The target is a B30.2/SPRY domain-containing protein from Percomorphaceae, possibly a single domain of it.

Target sequence: MKLLSPGLESLHCKLEGLSLSGCLITEEGCTSLASALSSNPSHLRVLDLSFNHPGDSGMTLLSAGLKDPRWRLDTLRVEPAGVRWLRPGLRKYSCQLTIDANTVNTKLQLSDNNRKVTHVEEVQSYPDHPDRFDYWNQLLCRNGLTGRCYWEVEWRGNVIISMSYGRIGRKGGSNNCLFGGNDQSWRLSCSDHGPLYILHNNRYTSISSSSSSSVSNRAAVYVDCPAGTLSFYRVSSDTLIHLHTFNTTFTEPLYPGFRVDFGSSVFLC

Starting nanobody, numbered sequentially along the chain: QVQLVESGGGLVQAGGSLRLSCAASGFTLDSYVTYWYRQAPGKEREWVAAIFGGNGETEYADSVKGRFTISRDNAKNTVYLQMNSLKPEDTAVYYCYVDDSPLYWGQGTQVTVSA

In silico complex, binder last:
């Protein structure tokens, strides 16, 4: 939404119809859109926001705008709406992750056609490689992301789910090599029965109020690289529970990454 | 070498109190997230409390909220679990765990709460 709002505010915008159906439009996004339309009443006659979750405030603002004689908008479609549409909407940006075998720590075993990562006691016979994590039980995927990408993983035990620049350190146990321990990586720390938390640049954010006492074993990640947003969710039945959103500027391609602790596993969905 | 040593367990009557200690060597606890877990016979390990590095924010499982307090003494490099109003269902082996360290579960310390 943030990238679209300046275009709509332009005095030269001549769009008569705009469909943002299933586009992750939230209450904040609806507020931004209403502000853009108010700043420059456009030629827009039709706005389709179906399959989004505008919230009560977003609906109120857009409804009030329909009554404004300066707006040319005569059709506003918002149904179906609600948080239940967040996951289907994000799945439009699904991307398939491929593990980069050259990065995998030797305590991590790949199985299920390289879709499952398990921490094992037996050191695996992987060839030496400059890209291999040799201290942290971590790996990166091959997917250097520069656009929008949505993916889901299941976990057991204690794991880290991360997005990272490719230039993150690989050798040794310093924070420069640890997901979330530096300014090159953003992480969600997961456990089966404990609190989830966020780490970036070695600064912790606890996730205490966003979930019930039960722990979801499935996480979802959405990144919008041009917009500079990275969001973490817990999957609950058919919906997503928002955990945290980073707002920043991404200056390099982002790679999904995982750390898998003793007795733990991750499955790429 | 990272080591975590739990102590302070024992036998106590229902309604009583105990303080558990988790002393670390090989790294500084105030830079990490430290957890207490417990495991009763025949049950899975369950999380009890956490204390975060830096600002010392704390989190508790619902079953112990209001009765247990986790704290950290940076000078002694030790995390404590103050357990008040103990119940028989609190009987378990209590373990200390520190995220981002080498994965160690200590030997644990037994807490037994008699009716």
């Amino acid at each position: 939404m943030k990238l679209l709002s300046p275009g709509l505010e332009s005095l030269h915008c001549k769009l008569e119809g705009l469909s943002l159906s299933g586009c992750l439009i939230t209450e904040e996004g609806c507020t931004s859109l209403a502000s853009a339309l108010s700043s420059n009443p456009s030629h827009l006659r039709v706005l389709d926001l179906s399959f989004n979750h505008p919230g009560d405030s977003g609906m109120t603002l857009l409804s009030a705008g329909l009554k404004d004689p300066r707006w040319r908008l005569d059709t506003l479609r918002v149904e179906p709406a609600g948080v239940r549409w967040l996951r289907p909407g994000l799945r439009k940006y699904s991307c398939q992750l491929t593990i980069d075998a050259n990065t995998v720590n030797t305590k991590l075993q790949l199985s299920d056609n390289n879709r499952k990562v398990t921490h094992v006691e037996e050191v695996q016979s992987y060839p030496d490689h400059p890209d291999r994590f040799d201290y942290w039980n971590q790996l990166l995927c091959r997917n250097g992301l520069t656009g929008r990408c949505y993916w889901e993983v299941e976990w057991r035990g204690n794991v880290i789910i991360s997005m990272s620049y490719g230039r993150i350190g690989r050798k040794g146990g310093s924070n420069n090599c640890l997901f979330g321990g530096n300014d090159q990586s953003w992480r969600l720390s997961c456990s089966d029965h404990g609190p989830l938390y966020i780490l970036h640049n070695n600064r912790y954010t606890s996730i205490s109020s966003s979930s019930s006492s039960s722990v979801s074993n499935r996480a979802a990640v959405y990144v919008d690289c041009p917009a500079g947003t990275l969001s973490f969710y817990r999957v609950s039945s058919d919906t997503l529970i928002h955990l945290h959103t980073f707002n920043t500027t991404f200056t390099e391609p982002l790679y999904p990454g995982f750390r898998v602790d003793f007795g733990s596993s991750v499955f790429l969905c | 070498q990272v080591q975590l040593v739990e102590s302070g367990g024992g036998l106590v009557q229902a309604g009583g109190s105990l303080r558990l200690s988790c002393a670390a060597s090989g790294f500084t606890l105030d830079s990490y997230v430290t957890y207490w877990y417990r495991q009763a016979p025949g049950k899975e390990r369950e999380w009890v409390a956490a204390i975060f590095g830096g600002n010392g924010e704390t989190e508790y499982a619902d079953s112990v909220k209001g009765r247990f307090t986790i704290s950290r003494d940076n000078a002694k490099n030790t995390v404590y679990l103050q357990m008040n109003s103990l119940k028989p269902e609190d009987t378990a082996v209590y373990y200390c765990y520190v995220d981002d360290s080498p994965l160690y579960w200590g030997q644990g310390t037994q807490v037994t709460v008699s009716a």

All structures and effects on binding described here are a model's predictions, plausible perhaps, but never measured.

What happens when Phe52Tyr adds a hydroxyl to an aromatic ring in the binder's CDR2? Predicted affinity falls relative to the starting design, which is the reference and remains so. Tyrosine lies against the target's Tyr197, Tyr204 and Ser206 just as phenylalanine does, and the hydroxyl finds no hydrogen bond. Nearby, the binder's Glu59 loses contact with the target's Pro195. A small shift in the fit is possible, but the contacts give no clear cause.

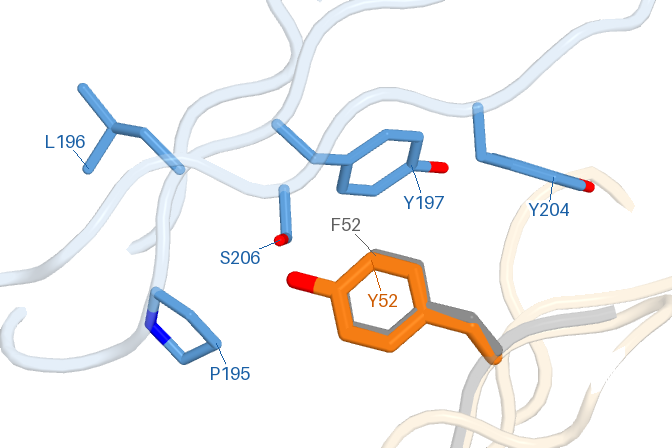
Phe52Tyr is shown with the old side chain in gray, the new one in orange and target residues, including Tyr197, Tyr204 and Ser206, in blue. Here and below, any dashes link polar atoms that lie close in one sampled model; some don't hold up in repeat predictions, and the text doesn't count them.

How does Pro102Asp, in the binder's CDR3, affect binding? It is predicted to be strongly deleterious and is dropped. Both residues only graze the target's Tyr135, and the differences appear farther away. The binder's Trp47 loses the target's His193, its Glu57 loses a hydrogen bond to the target's Ser206, and its Glu59 moves from the target's Pro195 to Ser206. Proline restricts the backbone, so it may hold CDR3 in a shape that seats the rest of the binder.

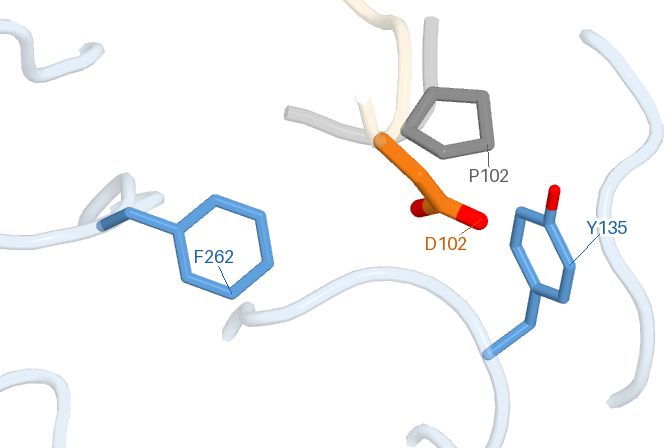
Pro102Asp is shown with the target's Tyr135 and Phe262.

What does a larger aliphatic side chain do in the binder's CDR1, as in Val33Leu? Predicted affinity decreases, so valine stays. Both side chains rest against the target's Tyr197 and Tyr204. Leu33 gains a backbone hydrogen bond to Tyr204, but the binder's Ser31 loses its own. That exchange suggests that leucine, which branches farther from the backbone, nudges the loop without improving its fit.

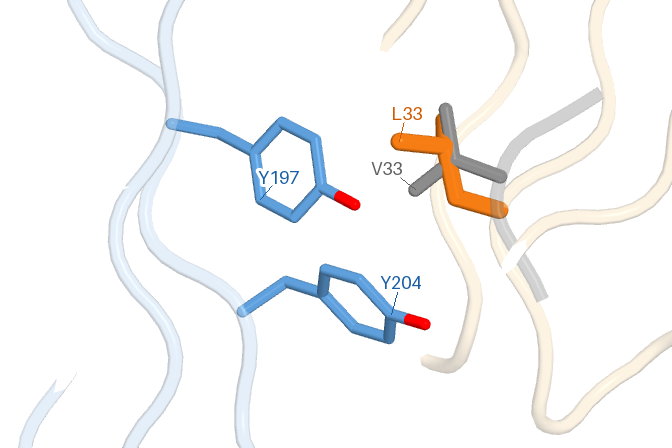
Val33Leu is shown with the target's Tyr197 and Tyr204.

Does the shape of the binder's CDR3 residue 103 matter in Leu103Ile? The change is predicted to be neutral, and the reference keeps leucine. Neither isomer makes lasting contact with the target, so moving the branch probably has little to act on. The binder's Glu59 again loses the target's Pro195, this time at no evident cost, which cautions against blaming that contact for other results.

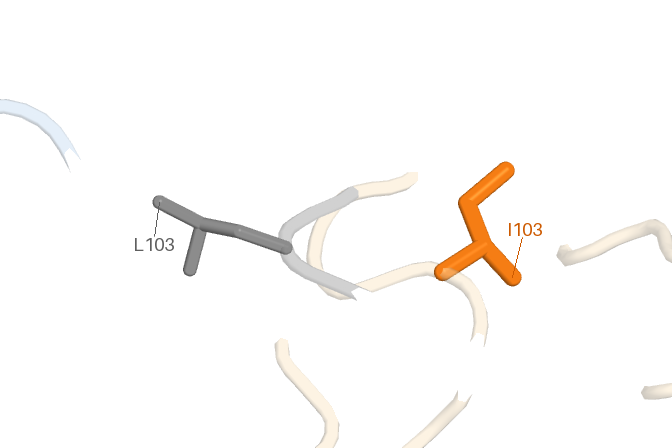
Leu103Ile is shown with the old binder superimposed on the new pose and no target residue near enough to draw.

What follows when Glu59Arg/Asp100Arg reverses a charge in both CDR2 and CDR3 of the binder? Predicted affinity falls, and neither change is kept. Arg59 trades contact with the target's Pro195 for hydrogen bonds to Ser206 and the backbone of Ile207. Arg100 hydrogen-bonds to the target's Tyr135, and the binder's Trp105 picks up the target's Phe262.

Against these gains, the mutant gives up Asp100's contact with the target's Leu178 and its salt bridges to Arg187 and Arg259. Replacing an acid with a base beside these arginines is the likeliest problem, although the two changes are not tested separately.

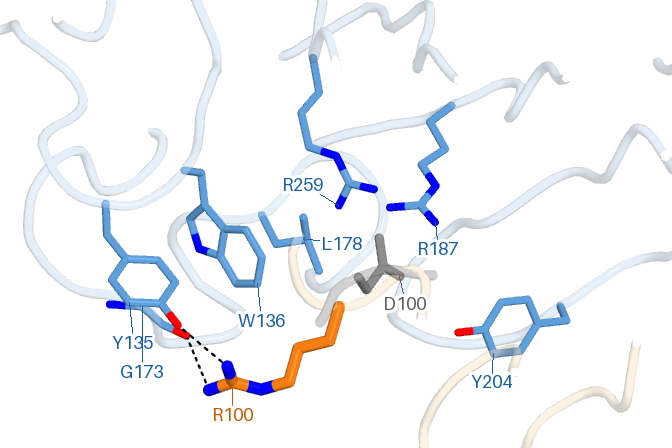
Asp100Arg is shown with target residues including Tyr135, Leu178, Arg187 and Arg259.

How does the binder respond to more hydrophobic bulk in CDR3, with Pro102Leu/Leu103Phe? This mutant is predicted to be deleterious and is set aside. Leu102 makes fuller contact with the target's Tyr135 than proline does, while Phe103, like the leucine it replaces, has no consistent partner. The contacts therefore do not explain the decline. Losing proline's rigidity would fit both this result and Pro102Asp, but a cost from Phe103 cannot be excluded.

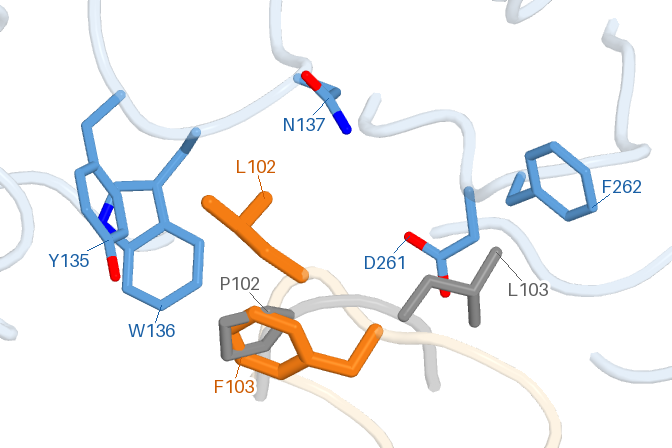
Pro102Leu/Leu103Phe is shown with target residues including Tyr135, Trp136 and Phe262.

What does an acid do in the binder's CDR1, with Ser31Asp? Predicted affinity is essentially unchanged, and serine stays. Residue 31 hydrogen-bonds to the target's Tyr204 through its backbone, which aspartate does as well as serine. When the main chain makes the contact, the side chain can often vary with little effect.

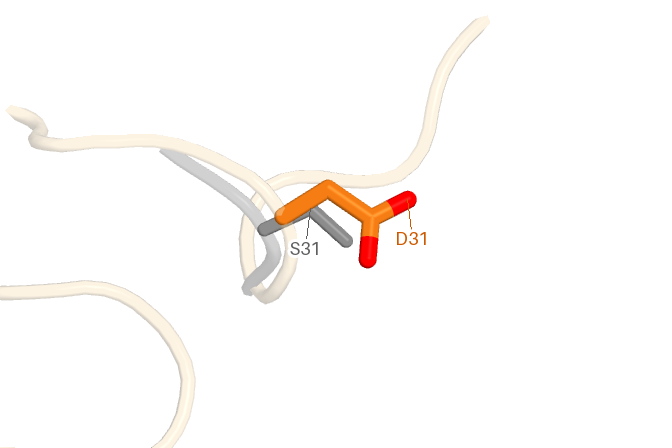
Ser31Asp is shown with no target residue close enough to draw.

How does Phe52Pro, which swaps an aromatic ring for a small rigid one, play out in the binder's CDR2? Predicted affinity decreases, and the change is discarded. Proline still reaches the target's Tyr197, but no longer Tyr204 or Ser206. Hydrogen bonds also disappear from the binder's Glu57 to the target's Ser206 and from the binder's Asp99 to the target's Tyr197.

New contacts, from the binder's Ala50 to the target's Pro195 and from its Asp100 to the target's Arg259, apparently do not compensate. Proline probably covers too little of this surface and may also distort the loop.

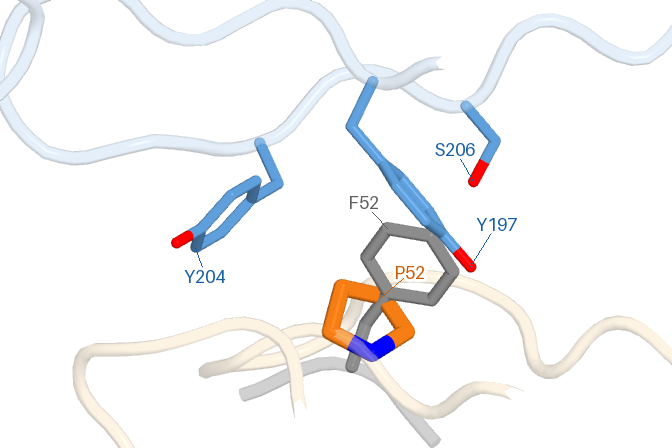
Phe52Pro is shown with the target's Tyr197, Tyr204 and Ser206.

What if Asp99Leu replaces an acid in the binder's CDR3 with a nonpolar residue of similar size? It is predicted to be severely deleterious and is not retained. Asp99 forms salt bridges with the target's Arg187 and Arg259 and a hydrogen bond with Tyr197, although it also lies near the like-charged Asp261. With leucine, the model cannot place the binder reliably, so there are no new contacts to interpret. Leucine can supply none of those polar interactions, which suggests that Asp99 anchors the complex.

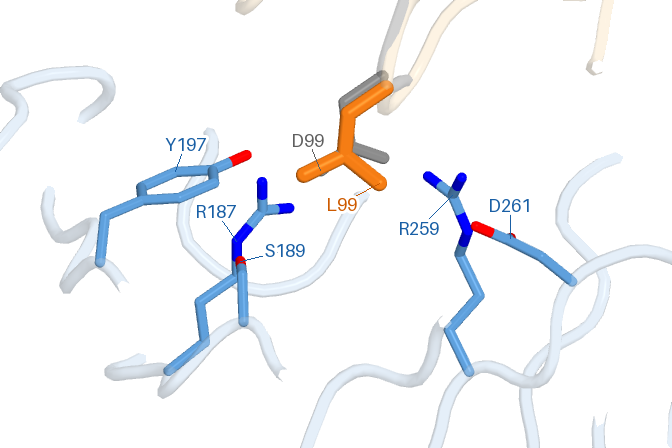
Asp99Leu is shown with target residues including Arg187, Tyr197, Arg259 and Asp261.

What comes of Glu59Gln, which removes a charge from the binder's CDR2 while preserving the shape? Predicted affinity rises, and this mutant becomes the reference. Glutamate rests against the target's Pro195, whereas glutamine lightly brushes Pro195 and the stretch from Ser206 to Ser209. Such faint contacts do not account for the gain by themselves. A neutral amide may suit this uncharged patch because it is easier to strip of water and can both donate and accept hydrogen bonds.

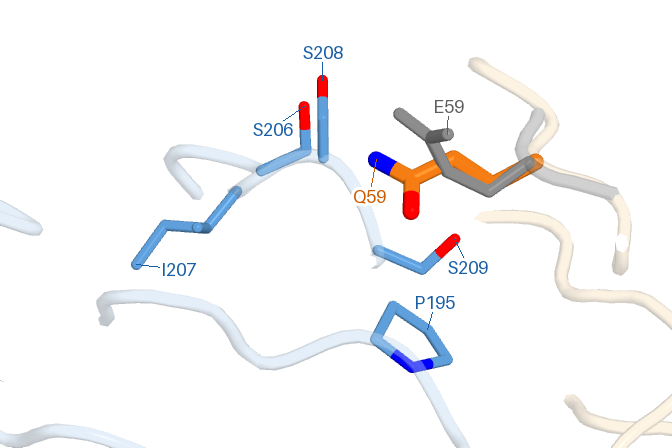
Glu59Gln is shown with the target's Pro195 and Ser206 through Ser209.

With Gln59 in place, what is the effect of a charge in the binder's CDR3 from Leu103Glu? It is predicted to be neutral, so the reference stands. Neither leucine nor glutamate engages the target steadily. Together with the isoleucine result, this suggests that the side chain at 103 contributes little to the interface.

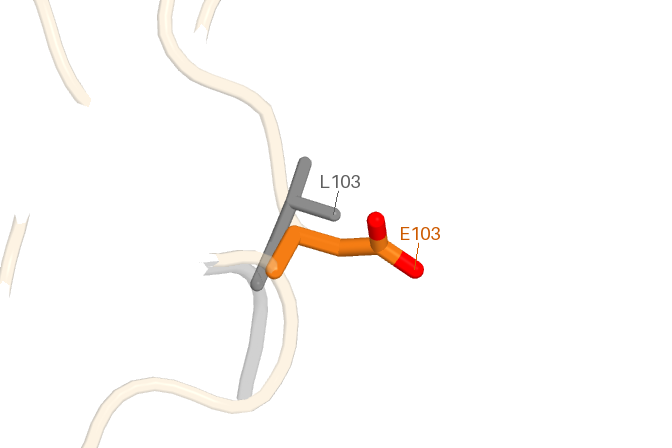
Leu103Glu is shown with no target residue within drawing range.

How does the binder fare with Tyr32Gly/Asp100Glu, which removes a ring from CDR1 and lengthens an acid in CDR3? Predicted affinity falls, and both changes are left behind. Residue 32 only skims the target's Tyr204 in either form. Glu100 keeps the salt bridge to the target's Arg187 and adds a hydrogen bond to Tyr204, but loses Leu178 and the bridge to Arg259. The binder's Asp99 gains a backbone hydrogen bond to that same Arg259.

The longer acid may fit the arginine pair less well, or glycine may loosen CDR1. This mutant cannot distinguish the two explanations.

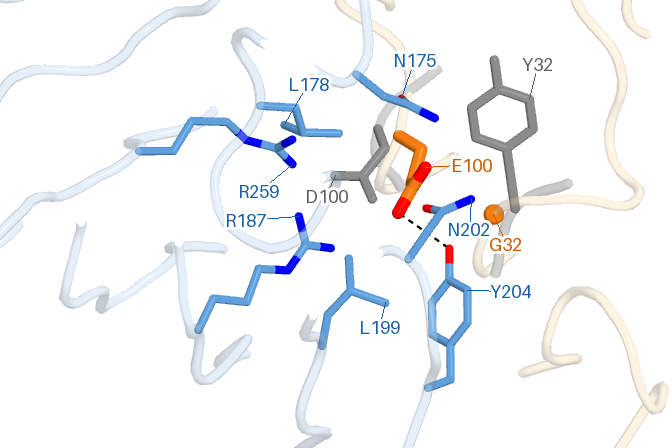
Tyr32Gly/Asp100Glu is shown with target residues including Leu178, Arg187, Tyr204 and Arg259.

What happens when Gly53Pro restricts the backbone of the binder's CDR2? The change is predicted to be beneficial and joins Gln59 in the new reference. Glycine hardly reaches the target's Tyr204, whereas proline sits against it. Proline rings pair well with aromatic side chains, and a stiffer loop may also give up less freedom on binding.

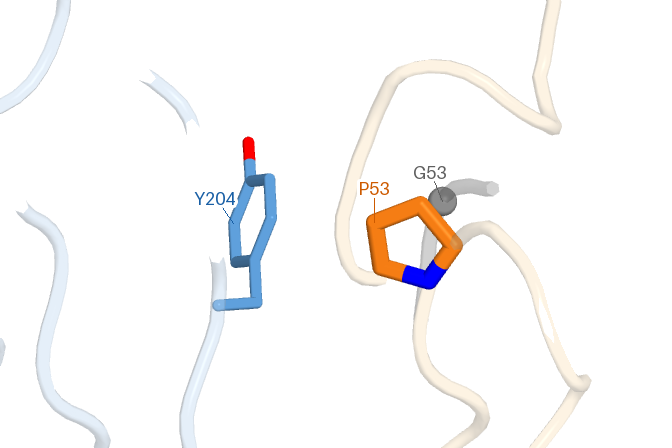
Gly53Pro is shown with the target's Tyr204.

What does Tyr97His/Asp99Lys do, with a smaller ring and a reversed charge in the binder's CDR3? Predicted affinity decreases, leaving the reference as it is. Tyr97 touches the target's Asn158 and hydrogen-bonds to Asp261, while histidine holds no stable contact. Lys99 forms a salt bridge with the target's Asp261, but gives up aspartate's hydrogen bond to Tyr197 and now faces Arg259 as a like charge instead of a partner. Either change could be responsible, and pairing with Asp261 does not appear to offset the combined losses.

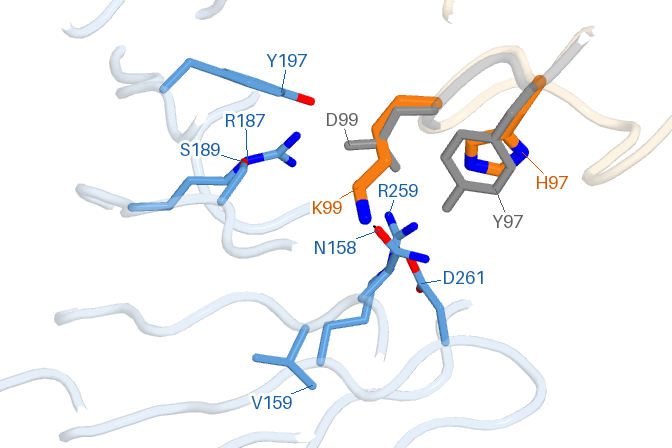
Tyr97His/Asp99Lys is shown with target residues including Asn158, Tyr197, Arg259 and Asp261.

How does an aliphatic side chain perform in the binder's CDR2, with Phe52Leu? It is predicted to be deleterious, so phenylalanine stays. In the current reference, Phe52 contacts the target's Tyr197 and Ser206, and leucine retains only Tyr197. The binder's Ser31 also loses its backbone hydrogen bond to the target's Tyr204. As with proline at this position, a smaller side chain seems unable to span the surface that a flat ring covers.

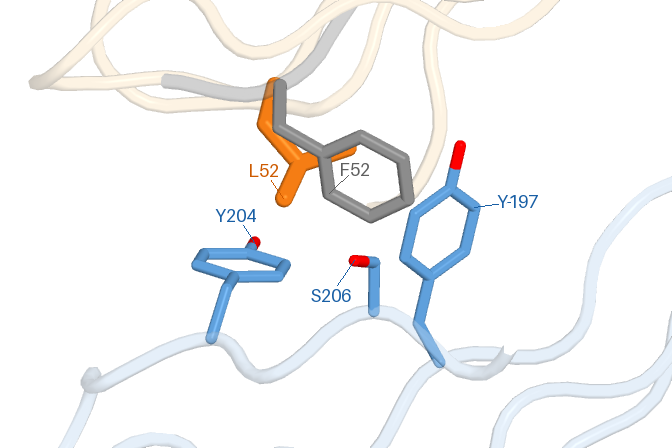
Phe52Leu is shown with the target's Tyr197, Tyr204 and Ser206.

What about an acid at the next CDR2 position of the binder, Pro53Asp? Predicted affinity falls, and proline is retained. Aspartate still contacts the target's Tyr204, but the backbone hydrogen bond from the binder's Ser31 to that tyrosine disappears. Since proline outperforms both glycine and aspartate, its rigid, nonpolar ring probably matters more than simply reaching Tyr204.

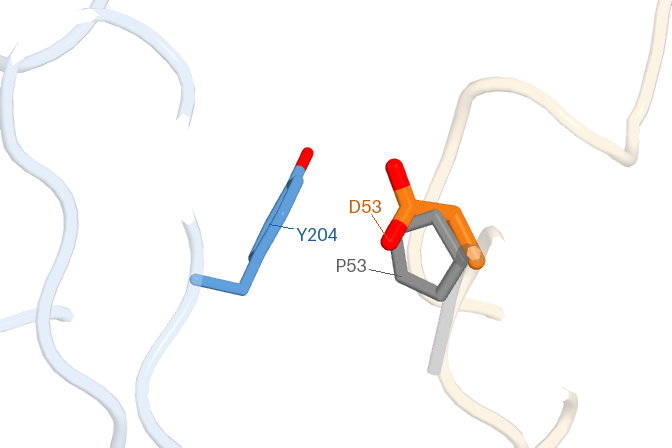
Pro53Asp is shown with the target's Tyr204.

What results from changing the binder's CDR1 and CDR2 together, with Val33Met/Phe52Tyr? Predicted affinity increases, and this mutant becomes the reference. Met33 lies against the target's Tyr197 and Tyr204, as valine does. Tyr52 keeps the target's Tyr197 and Ser206 and adds Tyr204, which Phe52 does not engage in the preceding reference.

Flexible methionine may mold itself to the tyrosines better than leucine does. However, Phe52Tyr alone is predicted to be deleterious in the starting design, and Val33Met is never tried alone. The gain belongs to the pair, in a binder that already carries Pro53 and Gln59.

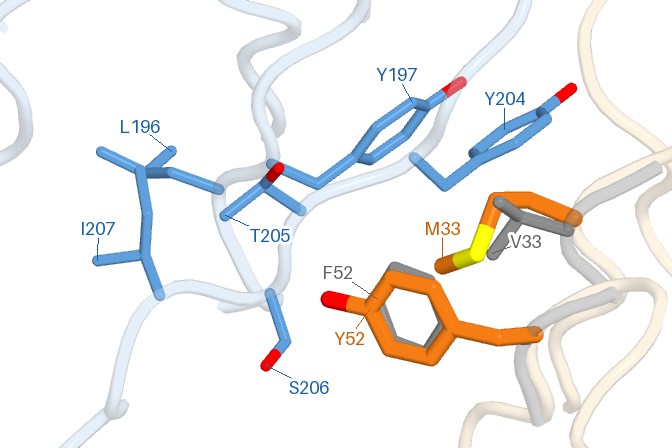
Val33Met/Phe52Tyr is shown with target residues including Tyr197, Tyr204 and Ser206.

The best design overall carries Val33Met/Phe52Tyr/Gly53Pro/Glu59Gln. Its interface is modelled with confidence, and its predicted affinity is far higher than that of the start.

Final sequence: QVQLVESGGGLVQAGGSLRLSCAASGFTLDSYMTYWYRQAPGKEREWVAAIYPGNGETQYADSVKGRFTISRDNAKNTVYLQMNSLKPEDTAVYYCYVDDSPLYWGQGTQVTVSA

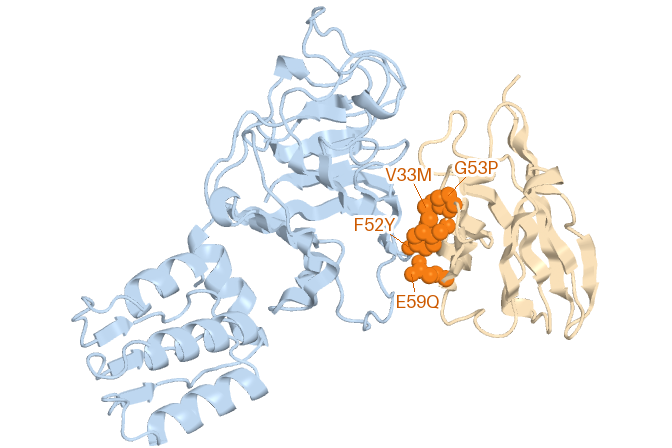
The final complex is shown with the target in pale blue, the binder in pale orange and the side chains that differ from the start as orange spheres.

For this target, the predictions favor short acids at binder positions 99 and 100, facing the target's Arg187 and Arg259, with Asp99 also hydrogen-bonding to Tyr197. Beside them, the binder's Tyr97 reaches the target's Asn158 and Asp261. The target's Tyr197 and Tyr204 are best covered by nonpolar and aromatic side chains, here the binder's Met33 and Tyr52 together, with a rigid Pro53 against Tyr204.

The predictions also favor neutral glutamine at binder position 59, which in the final model hydrogen-bonds to the backbone of the target's Ile207. The binder's Glu57 bonds to the target's Ser206, while its Tyr35 and framework Trp47 lie against the target's loop around Pro195, though these three are never varied. Binder positions 31 and 103 tolerate the single changes tried.

The predictions argue against removing or reversing the binder's charges at 99 and 100, shrinking its ring at 52, placing leucine at 33 or an acid at 53, and replacing Pro102, which seems to matter despite making so little contact with the target.